Researcher: The target is a NifU family protein from a bacterium.
Target sequence: MRLFRRRPDPEPLDELSESVKAAVDSIGPYARSHGGAIEFVSVEGRIARVRLKGACKGCPMSDITLRLALEKEMKNRELPIDKVEAV
Starting binder, the first parent sequence: SRALKERVKRHIRRVLKQYYRRFLRKLERAPGKFEELMSEMVKGFSDEMARYLRRQPLSDDEKLQVLSDVYHMTRGDHRRNMRRARRIVARQ
All the effects discussed here are what a structure prediction model expects, not measurements, and real binding may differ.

Researcher: I only have budget for variants that improve binding. Does Ala50Glu/His72Asn qualify? Ala50, on the binder's second helix, barely reaches the target's Ile64, and His72, on the third, only brushes target Ser33 and His34.

Modeller: It qualifies; binding is predicted to go up, and both substitutions carry forward. Glu50 forms salt bridges with the target's Arg67 and Lys83 and packs against its Leu68, though it sits near the like-charged Glu71. Asn72 has no steady contact. A plausible reason is that a long polar side chain finds partners at 50 where alanine had almost none, but the pair was not separated.

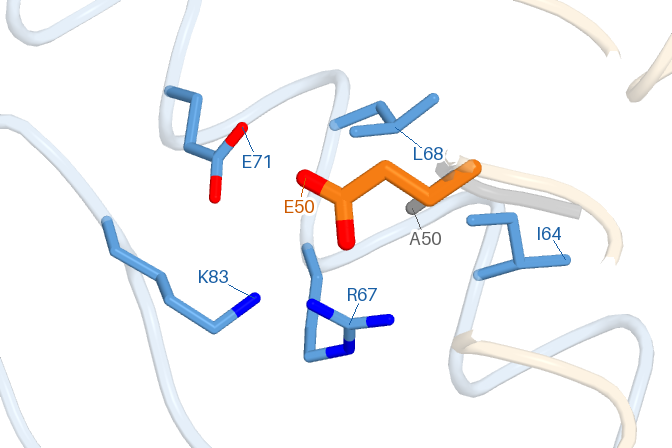
Ala50Glu on the binder, with target residues Ile64, Arg67, Leu68, Glu71 and Lys83; the old side chain is gray, the new one orange and the target blue. These views use one predicted model apiece and draw its polar contacts as dashes; the description keeps to bonds found in a majority of the models.

Researcher: Does Ser46Thr/Glu50Ile weaken the interaction between the binder and the target? Ser46, on the second helix, hydrogen-bonds to target Asp63 and Arg67, and Glu50 has the contacts you just described.

Modeller: Yes, it is predicted to weaken the interaction, so the parent sequence stays. Thr46 keeps the hydrogen bond to Asp63 but only packs against Arg67. Ile50 rests on the target's Ile64 and Leu68. The likely cost is that isoleucine cannot pair with Arg67 or Lys83, although Ser46Thr may contribute.

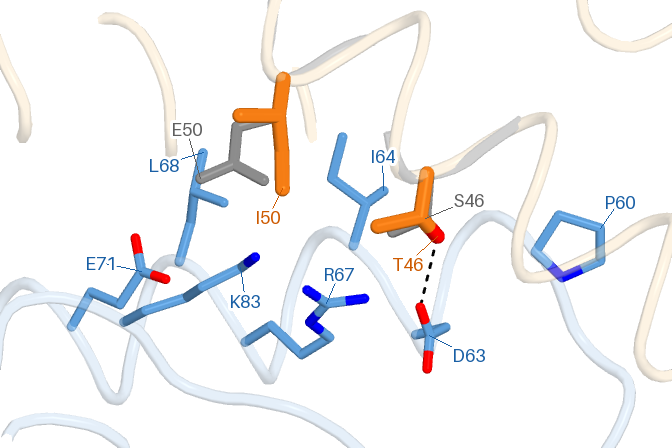
Ser46Thr and Glu50Ile, with target residues Pro60, Asp63, Ile64, Arg67, Leu68, Glu71 and Lys83.

Researcher: What's Leu16Gln/Glu35Leu/Leu64Met/Leu67Ile likely to do to binding? Leu16, on the first helix, packs against target Pro60 and Met61. Glu35, on the second, barely meets Lys57. On the third, Leu64 covers Leu68, Ala69 and Lys72, and Leu67 covers Ile64 and Thr65.

Modeller: Likely diminish it, and by a large margin; the parent sequence stays. Gln16 loses Pro60, Leu35 touches nothing steadily, and Met64 loses Lys72, while Ile67 keeps its contacts and adds the target's Met61. Placing polar glutamine against a nonpolar surface is one likely cost, but four substitutions came together and none can be singled out.

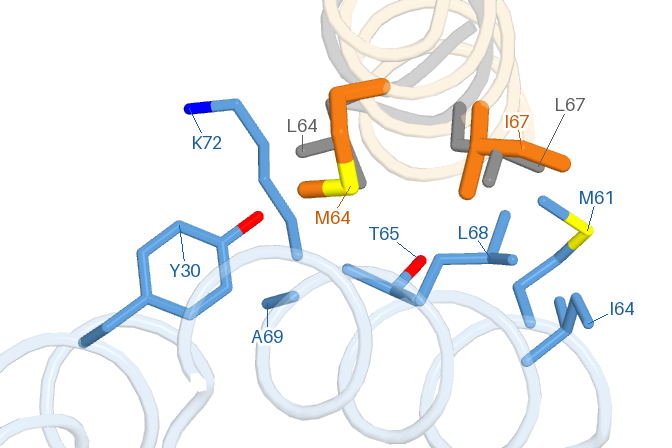
Leu64Met and Leu67Ile, with target residues Tyr30, Met61, Ile64, Thr65, Leu68, Ala69 and Lys72.

Researcher: Is Ala3Leu/Met38Gln an upgrade over the parent sequence for binding? Ala3, on the first helix, has no steady contact, and Met38, on the second, packs against the target's Gly58.

Modeller: No, it's predicted to be a sideways move, and neither substitution is kept. Leu3 still touches nothing steadily, and Gln38 packs against Gly58 just as methionine did. Glycine has no side chain to favor one over the other, which probably explains the tie.

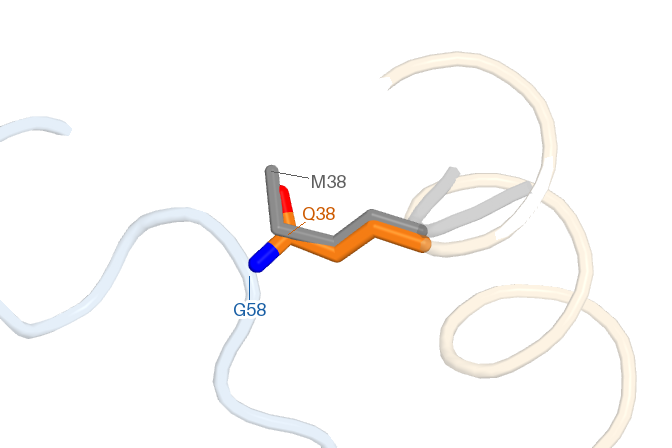
Met38Gln, with target residue Gly58.

Researcher: Is Met38Gln/Lys63Ile/Ser68Glu/Val89Ile likely to hurt the interaction with the target? Met38 packs against Gly58. The other three are on the third helix: Ser68 grazes target Tyr30, while Lys63 and Val89 have no steady contact.

Modeller: No, it should actually help, and all four substitutions carry forward. Glu68 hydrogen-bonds to the target's Tyr30 and His34 and packs against Tyr30. Gln38 keeps Gly58, Ile63 barely meets Leu68, and Ile89 touches nothing steadily. The binder's unchanged Arg54 also gains a salt bridge with target Glu71. Glu68 is the likeliest contributor, since it is longer than serine and can reach polar partners, but the design doesn't isolate it.

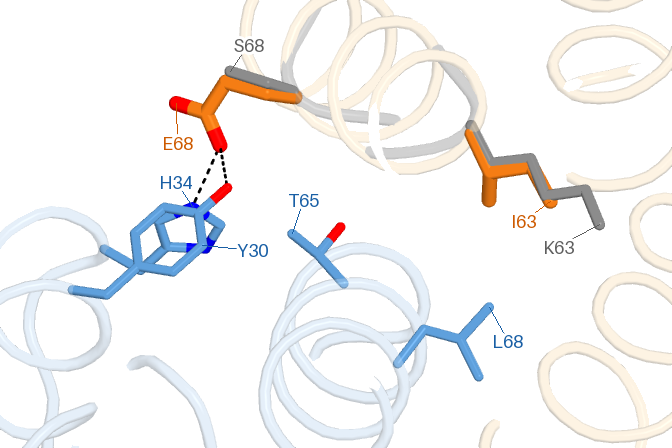
Lys63Ile and Ser68Glu, with target residues Tyr30, His34, Thr65 and Leu68.

Researcher: Same budget limit: does Gln38Met/Tyr71Phe qualify? Gln38 packs against Gly58. Tyr71, on the third helix, packs against target His34 and Met61 and hydrogen-bonds to the backbone of His34.

Modeller: It doesn't; binding is predicted to be flat, so the parent sequence keeps Gln38 and Tyr71. Met38 still packs against Gly58. Phe71 gives up the hydrogen bond but stays against His34 and Met61, which suggests that the aromatic ring matters more here than the hydroxyl.

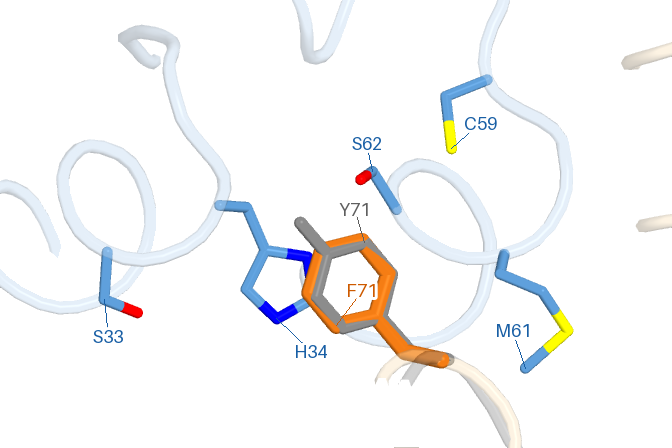
Tyr71Phe, with target residues Ser33, His34, Cys59, Met61 and Ser62.

Researcher: Does Glu50Ala/Glu68His weaken the interaction? Glu50 bridges to target Arg67 and Lys83, and Glu68 holds Tyr30 and His34.

Modeller: Yes, the model expects a weaker interaction, and the parent sequence stays. Ala50 barely reaches Ile64, and His68 barely reaches Tyr30. The binder's Asp47 picks up a salt bridge with Arg67, which evidently doesn't compensate. The likely reason is the loss of polar contacts at both sites, and the two can't be told apart.

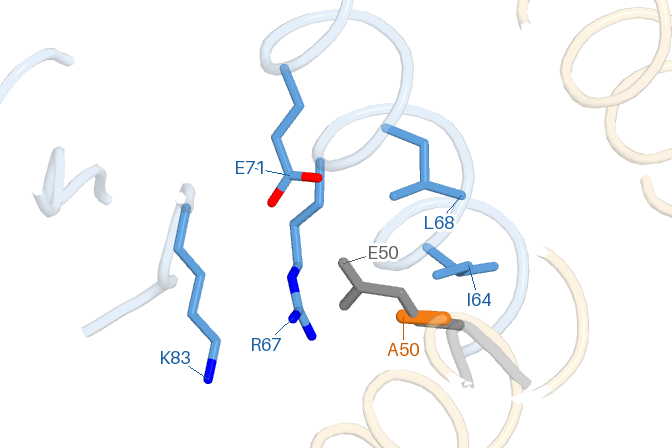
Glu50Ala, with target residues Ile64, Arg67, Leu68, Glu71 and Lys83.

Researcher: What's Leu53Lys/Asp61Asn likely to do to binding? Leu53, on the second helix, barely meets target Ile64, and Asp61, on the third, forms a salt bridge with Lys72.

Modeller: Likely nothing, so neither is kept. Lys53 packs against the target's Leu68, and Asn61 hydrogen-bonds to Lys72. Asparagine is about the size of aspartate and still polar, which may be enough at this spot.

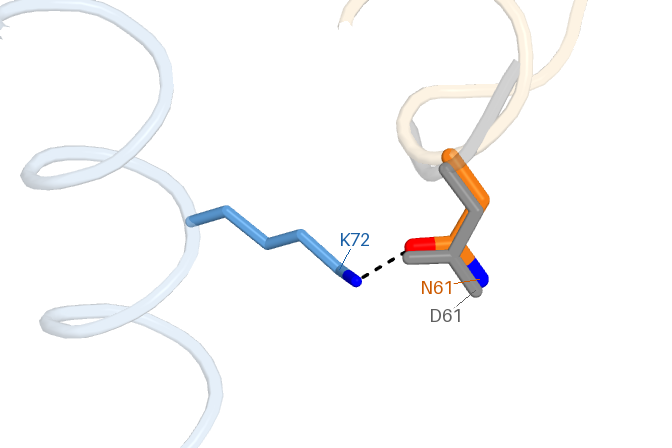
Asp61Asn, with target residue Lys72.

Researcher: Is Ser46Glu/Leu64Ser an upgrade for binding? Ser46 hydrogen-bonds to target Asp63 and Arg67, and Leu64 packs against Leu68, Ala69 and Lys72.

Modeller: No, it's predicted to be a severe downgrade, and the parent sequence stays. Glu46 gains a salt bridge with Arg67 but sits close to the like-charged Asp63. Ser64 barely touches Lys72. Serine is probably too small and polar to replace leucine's nonpolar contact, though Glu46 may share the blame.

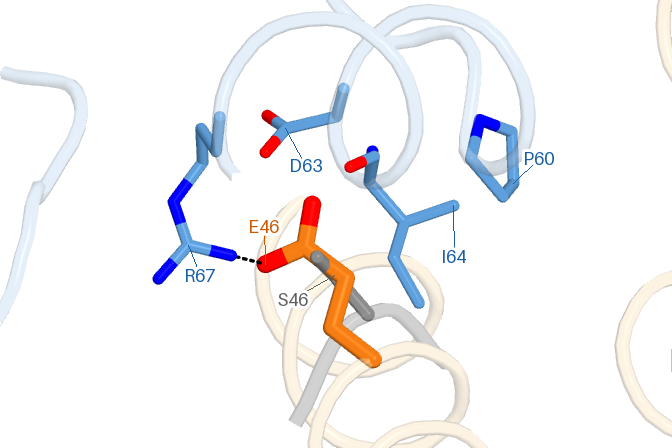
Ser46Glu, with target residues Pro60, Asp63, Ile64 and Arg67.

Researcher: Could you tell me whether Tyr20Phe/Glu50Gln is likely to hurt the interaction? Tyr20, on the first helix, packs against target Pro60, and Glu50 pairs with Arg67 and Lys83.

Modeller: No, the interaction probably stays the same, and neither substitution is adopted. Phe20 still packs against Pro60. Gln50 hydrogen-bonds to the target's Arg67 and Glu71 and stays on Leu68. Glutamine matches glutamate in size and remains polar, so it likely makes up for the lost charge.

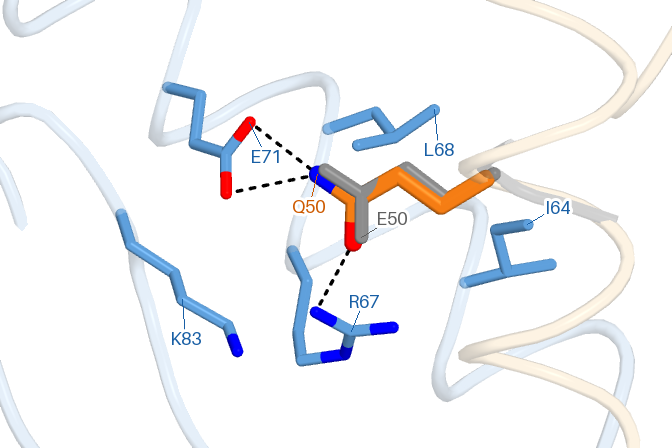
Glu50Gln, with target residues Ile64, Arg67, Leu68, Glu71 and Lys83.

Researcher: On the same budget, does Glu35Leu/Leu67Phe qualify? Glu35 barely meets target Lys57, and Leu67 packs against Met61, Ile64 and Thr65.

Modeller: It doesn't; binding is predicted to go down, and the parent sequence stays. Leu35 has no steady contact. Phe67 keeps all three neighbors and adds the target's Leu68, yet the binder's Ile12 loses Met61 and Ser46 loses its hydrogen bond to Asp63. Phenylalanine may be too bulky here, but Glu35Leu is not ruled out as a cause.

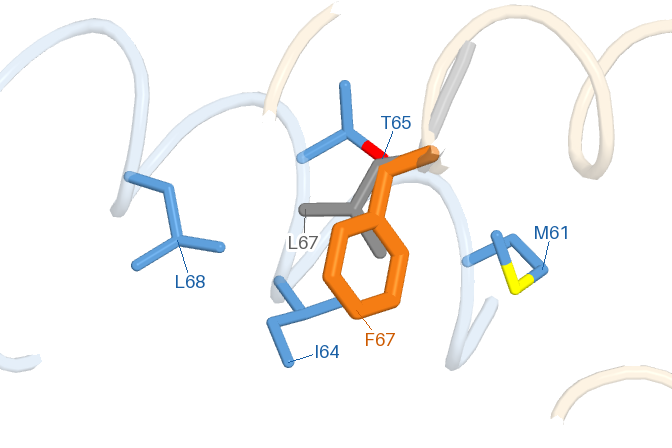
Leu67Phe, with target residues Met61, Ile64, Thr65 and Leu68.

Researcher: Does Glu50Lys/Asp60Ala weaken the interaction? Glu50 pairs with Arg67 and Lys83, and Asp60, on the third helix, packs against target Lys72 and bridges to Lys75.

Modeller: No, the interaction is predicted to be essentially unaffected, and the parent sequence stays. Lys50 sits near the like-charged Arg67 but forms a salt bridge with the target's Glu71 and packs against Leu68. Ala60 keeps only Lys72. The target offers both charges around position 50, so either sign can probably find a partner.

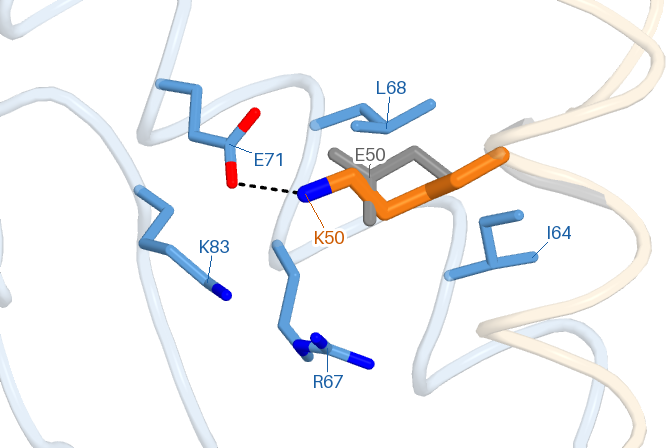
Glu50Lys, with target residues Ile64, Arg67, Leu68, Glu71 and Lys83.

Researcher: What's Leu53Ile/Asp61Met likely to do? Leu53 barely meets Ile64, and Asp61 bridges to target Lys72.

Modeller: Likely nothing, so neither is kept. Ile53 barely meets the target's Leu68, and Met61 packs against Lys72 instead of pairing with it. The long lysine side chain can probably accept nonpolar contact in place of a charge pair.

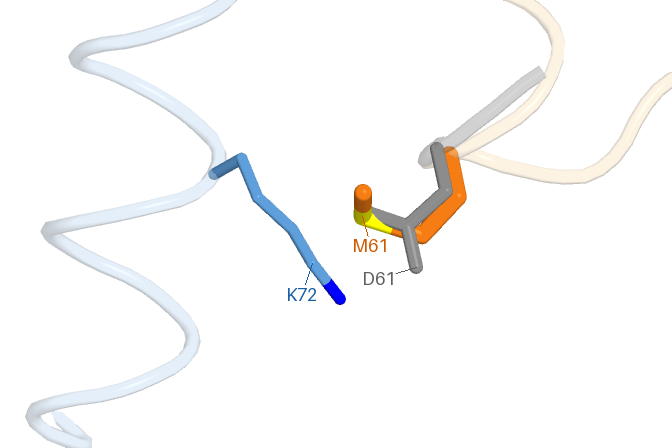
Asp61Met, with target residue Lys72.

Researcher: Is Ile12Phe/Leu16Val/Leu67Ile/Tyr71Thr an upgrade over the parent sequence? On the first helix, Ile12 packs against target Met61, and Leu16 against Pro60 and Met61. On the third, Leu67 covers Met61, Ile64 and Thr65, and Tyr71 holds His34 and Met61.

Modeller: No, it's expected to be a downgrade, and a large one; the parent sequence stays. Phe12 keeps Met61, Val16 keeps only Pro60, and Ile67 shifts to Thr65 and Leu68. Thr71 hydrogen-bonds to Thr65 and to the backbone of Met61, but loses His34. Threonine lacks the ring that covered His34, a likely cost, though the four substitutions can't be separated.

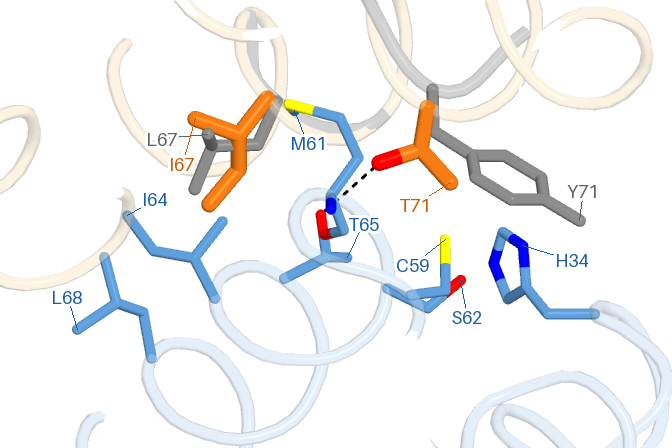
Leu67Ile and Tyr71Thr, with target residues His34, Cys59, Met61, Ser62, Ile64, Thr65 and Leu68.

Researcher: Is Gln18Glu/Ala30Ser/Glu50Ser/Arg79Glu likely to hurt the interaction? Glu50 pairs with target Arg67 and Lys83; Gln18 on the first helix, Ala30 in a loop and Arg79 on the third helix have no steady contact.

Modeller: No, the interaction probably stays the same, and none of the four is kept. Ser50 barely meets the target's Ile64 and Leu68, while the binder's Asp47 gains a salt bridge with Arg67. The other three new residues still touch nothing steadily. The contacts don't fully explain why losing Glu50 costs so little.

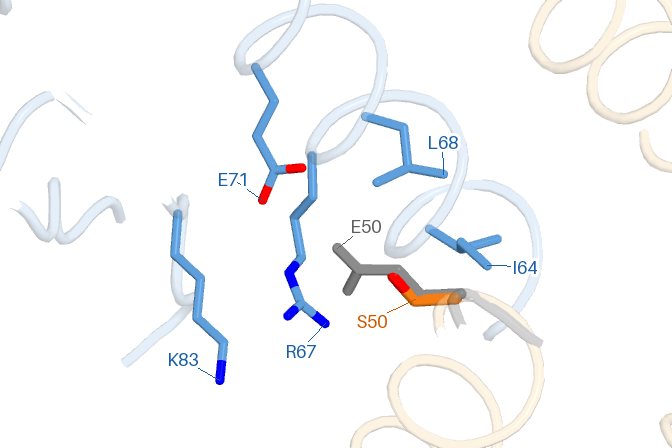
Glu50Ser, with target residues Ile64, Arg67, Leu68, Glu71 and Lys83.

Researcher: Does Glu68Gln/Tyr71Arg qualify as an improvement? Glu68 hydrogen-bonds to target Tyr30 and His34, and Tyr71 packs against His34 and Met61.

Modeller: It doesn't; binding is predicted to go down, and the parent sequence stays. Gln68 keeps Tyr30 but loses the hydrogen bond to His34. Arg71 still packs against His34 and Met61 and adds hydrogen bonds to His34 and Ser62. More hydrogen bonds don't rescue it, perhaps because arginine brings a charge and no aromatic ring, though Glu68Gln may also matter.

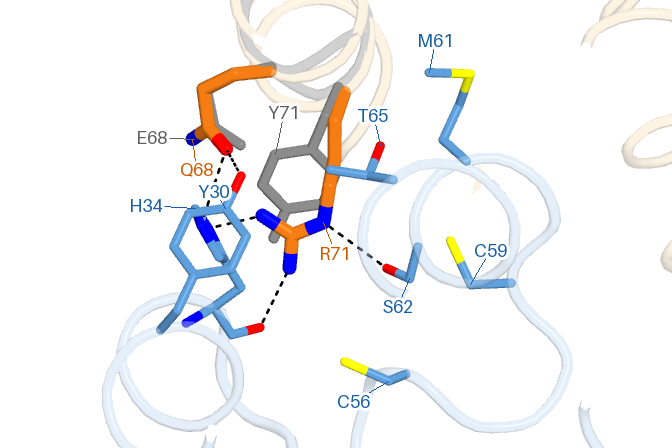
Glu68Gln and Tyr71Arg, with target residues Tyr30, His34, Cys56, Cys59, Met61, Ser62 and Thr65.

Researcher: Which design is the overall best?

Modeller: The parent sequence as it now stands, with Ala50Glu, His72Asn, Met38Gln, Lys63Ile, Ser68Glu and Val89Ile. It is predicted to bind far better than the starting design.
Best design: SRALKERVKRHIRRVLKQYYRRFLRKLERAPGKFEELQSEMVKGFSDEMERYLRRQPLSDDEILQVLEDVYNMTRGDHRRNMRRARRIIARQ

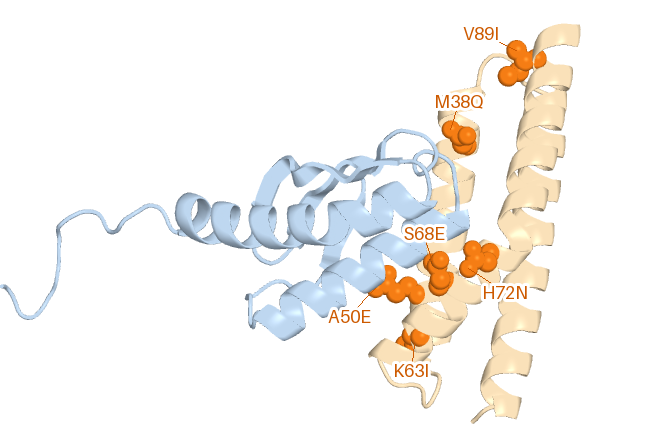
The whole complex, with the target in pale blue, the binder in pale orange and the side chains that differ from the start as orange spheres.

Researcher: What does this target want from a binder?

Modeller: The predictions favor a nonpolar core against the target's Pro60, Met61, Ile64 and Leu68. The binder's Leu16, Leu64 and Leu67 sit there, and every design that changed them fell, though always with other substitutions alongside. Leucine is the safe choice at all three, and polar or shortened replacements look risky.

Position 71 seems to want an aromatic ring over His34 and Met61: phenylalanine held level, while the designs with threonine or arginine lost ground. Position 68 favors glutamate facing Tyr30 and His34, since the designs with histidine or glutamine fell, again in company. Ser46, beside Asp63 and Arg67, is best left alone on present evidence.

Position 50 is more forgiving. Glutamate arrived with a gain, but glutamine, lysine and serine held level, while the designs with isoleucine or alanine fell. A polar side chain is the sensible choice, and no particular charge looks essential. Positions 38, 53 and 61 tolerated every change tried, so the salt bridge from Asp61 to Lys72 appears dispensable. Above all, avoid trading nonpolar cover of the core for extra polar contacts.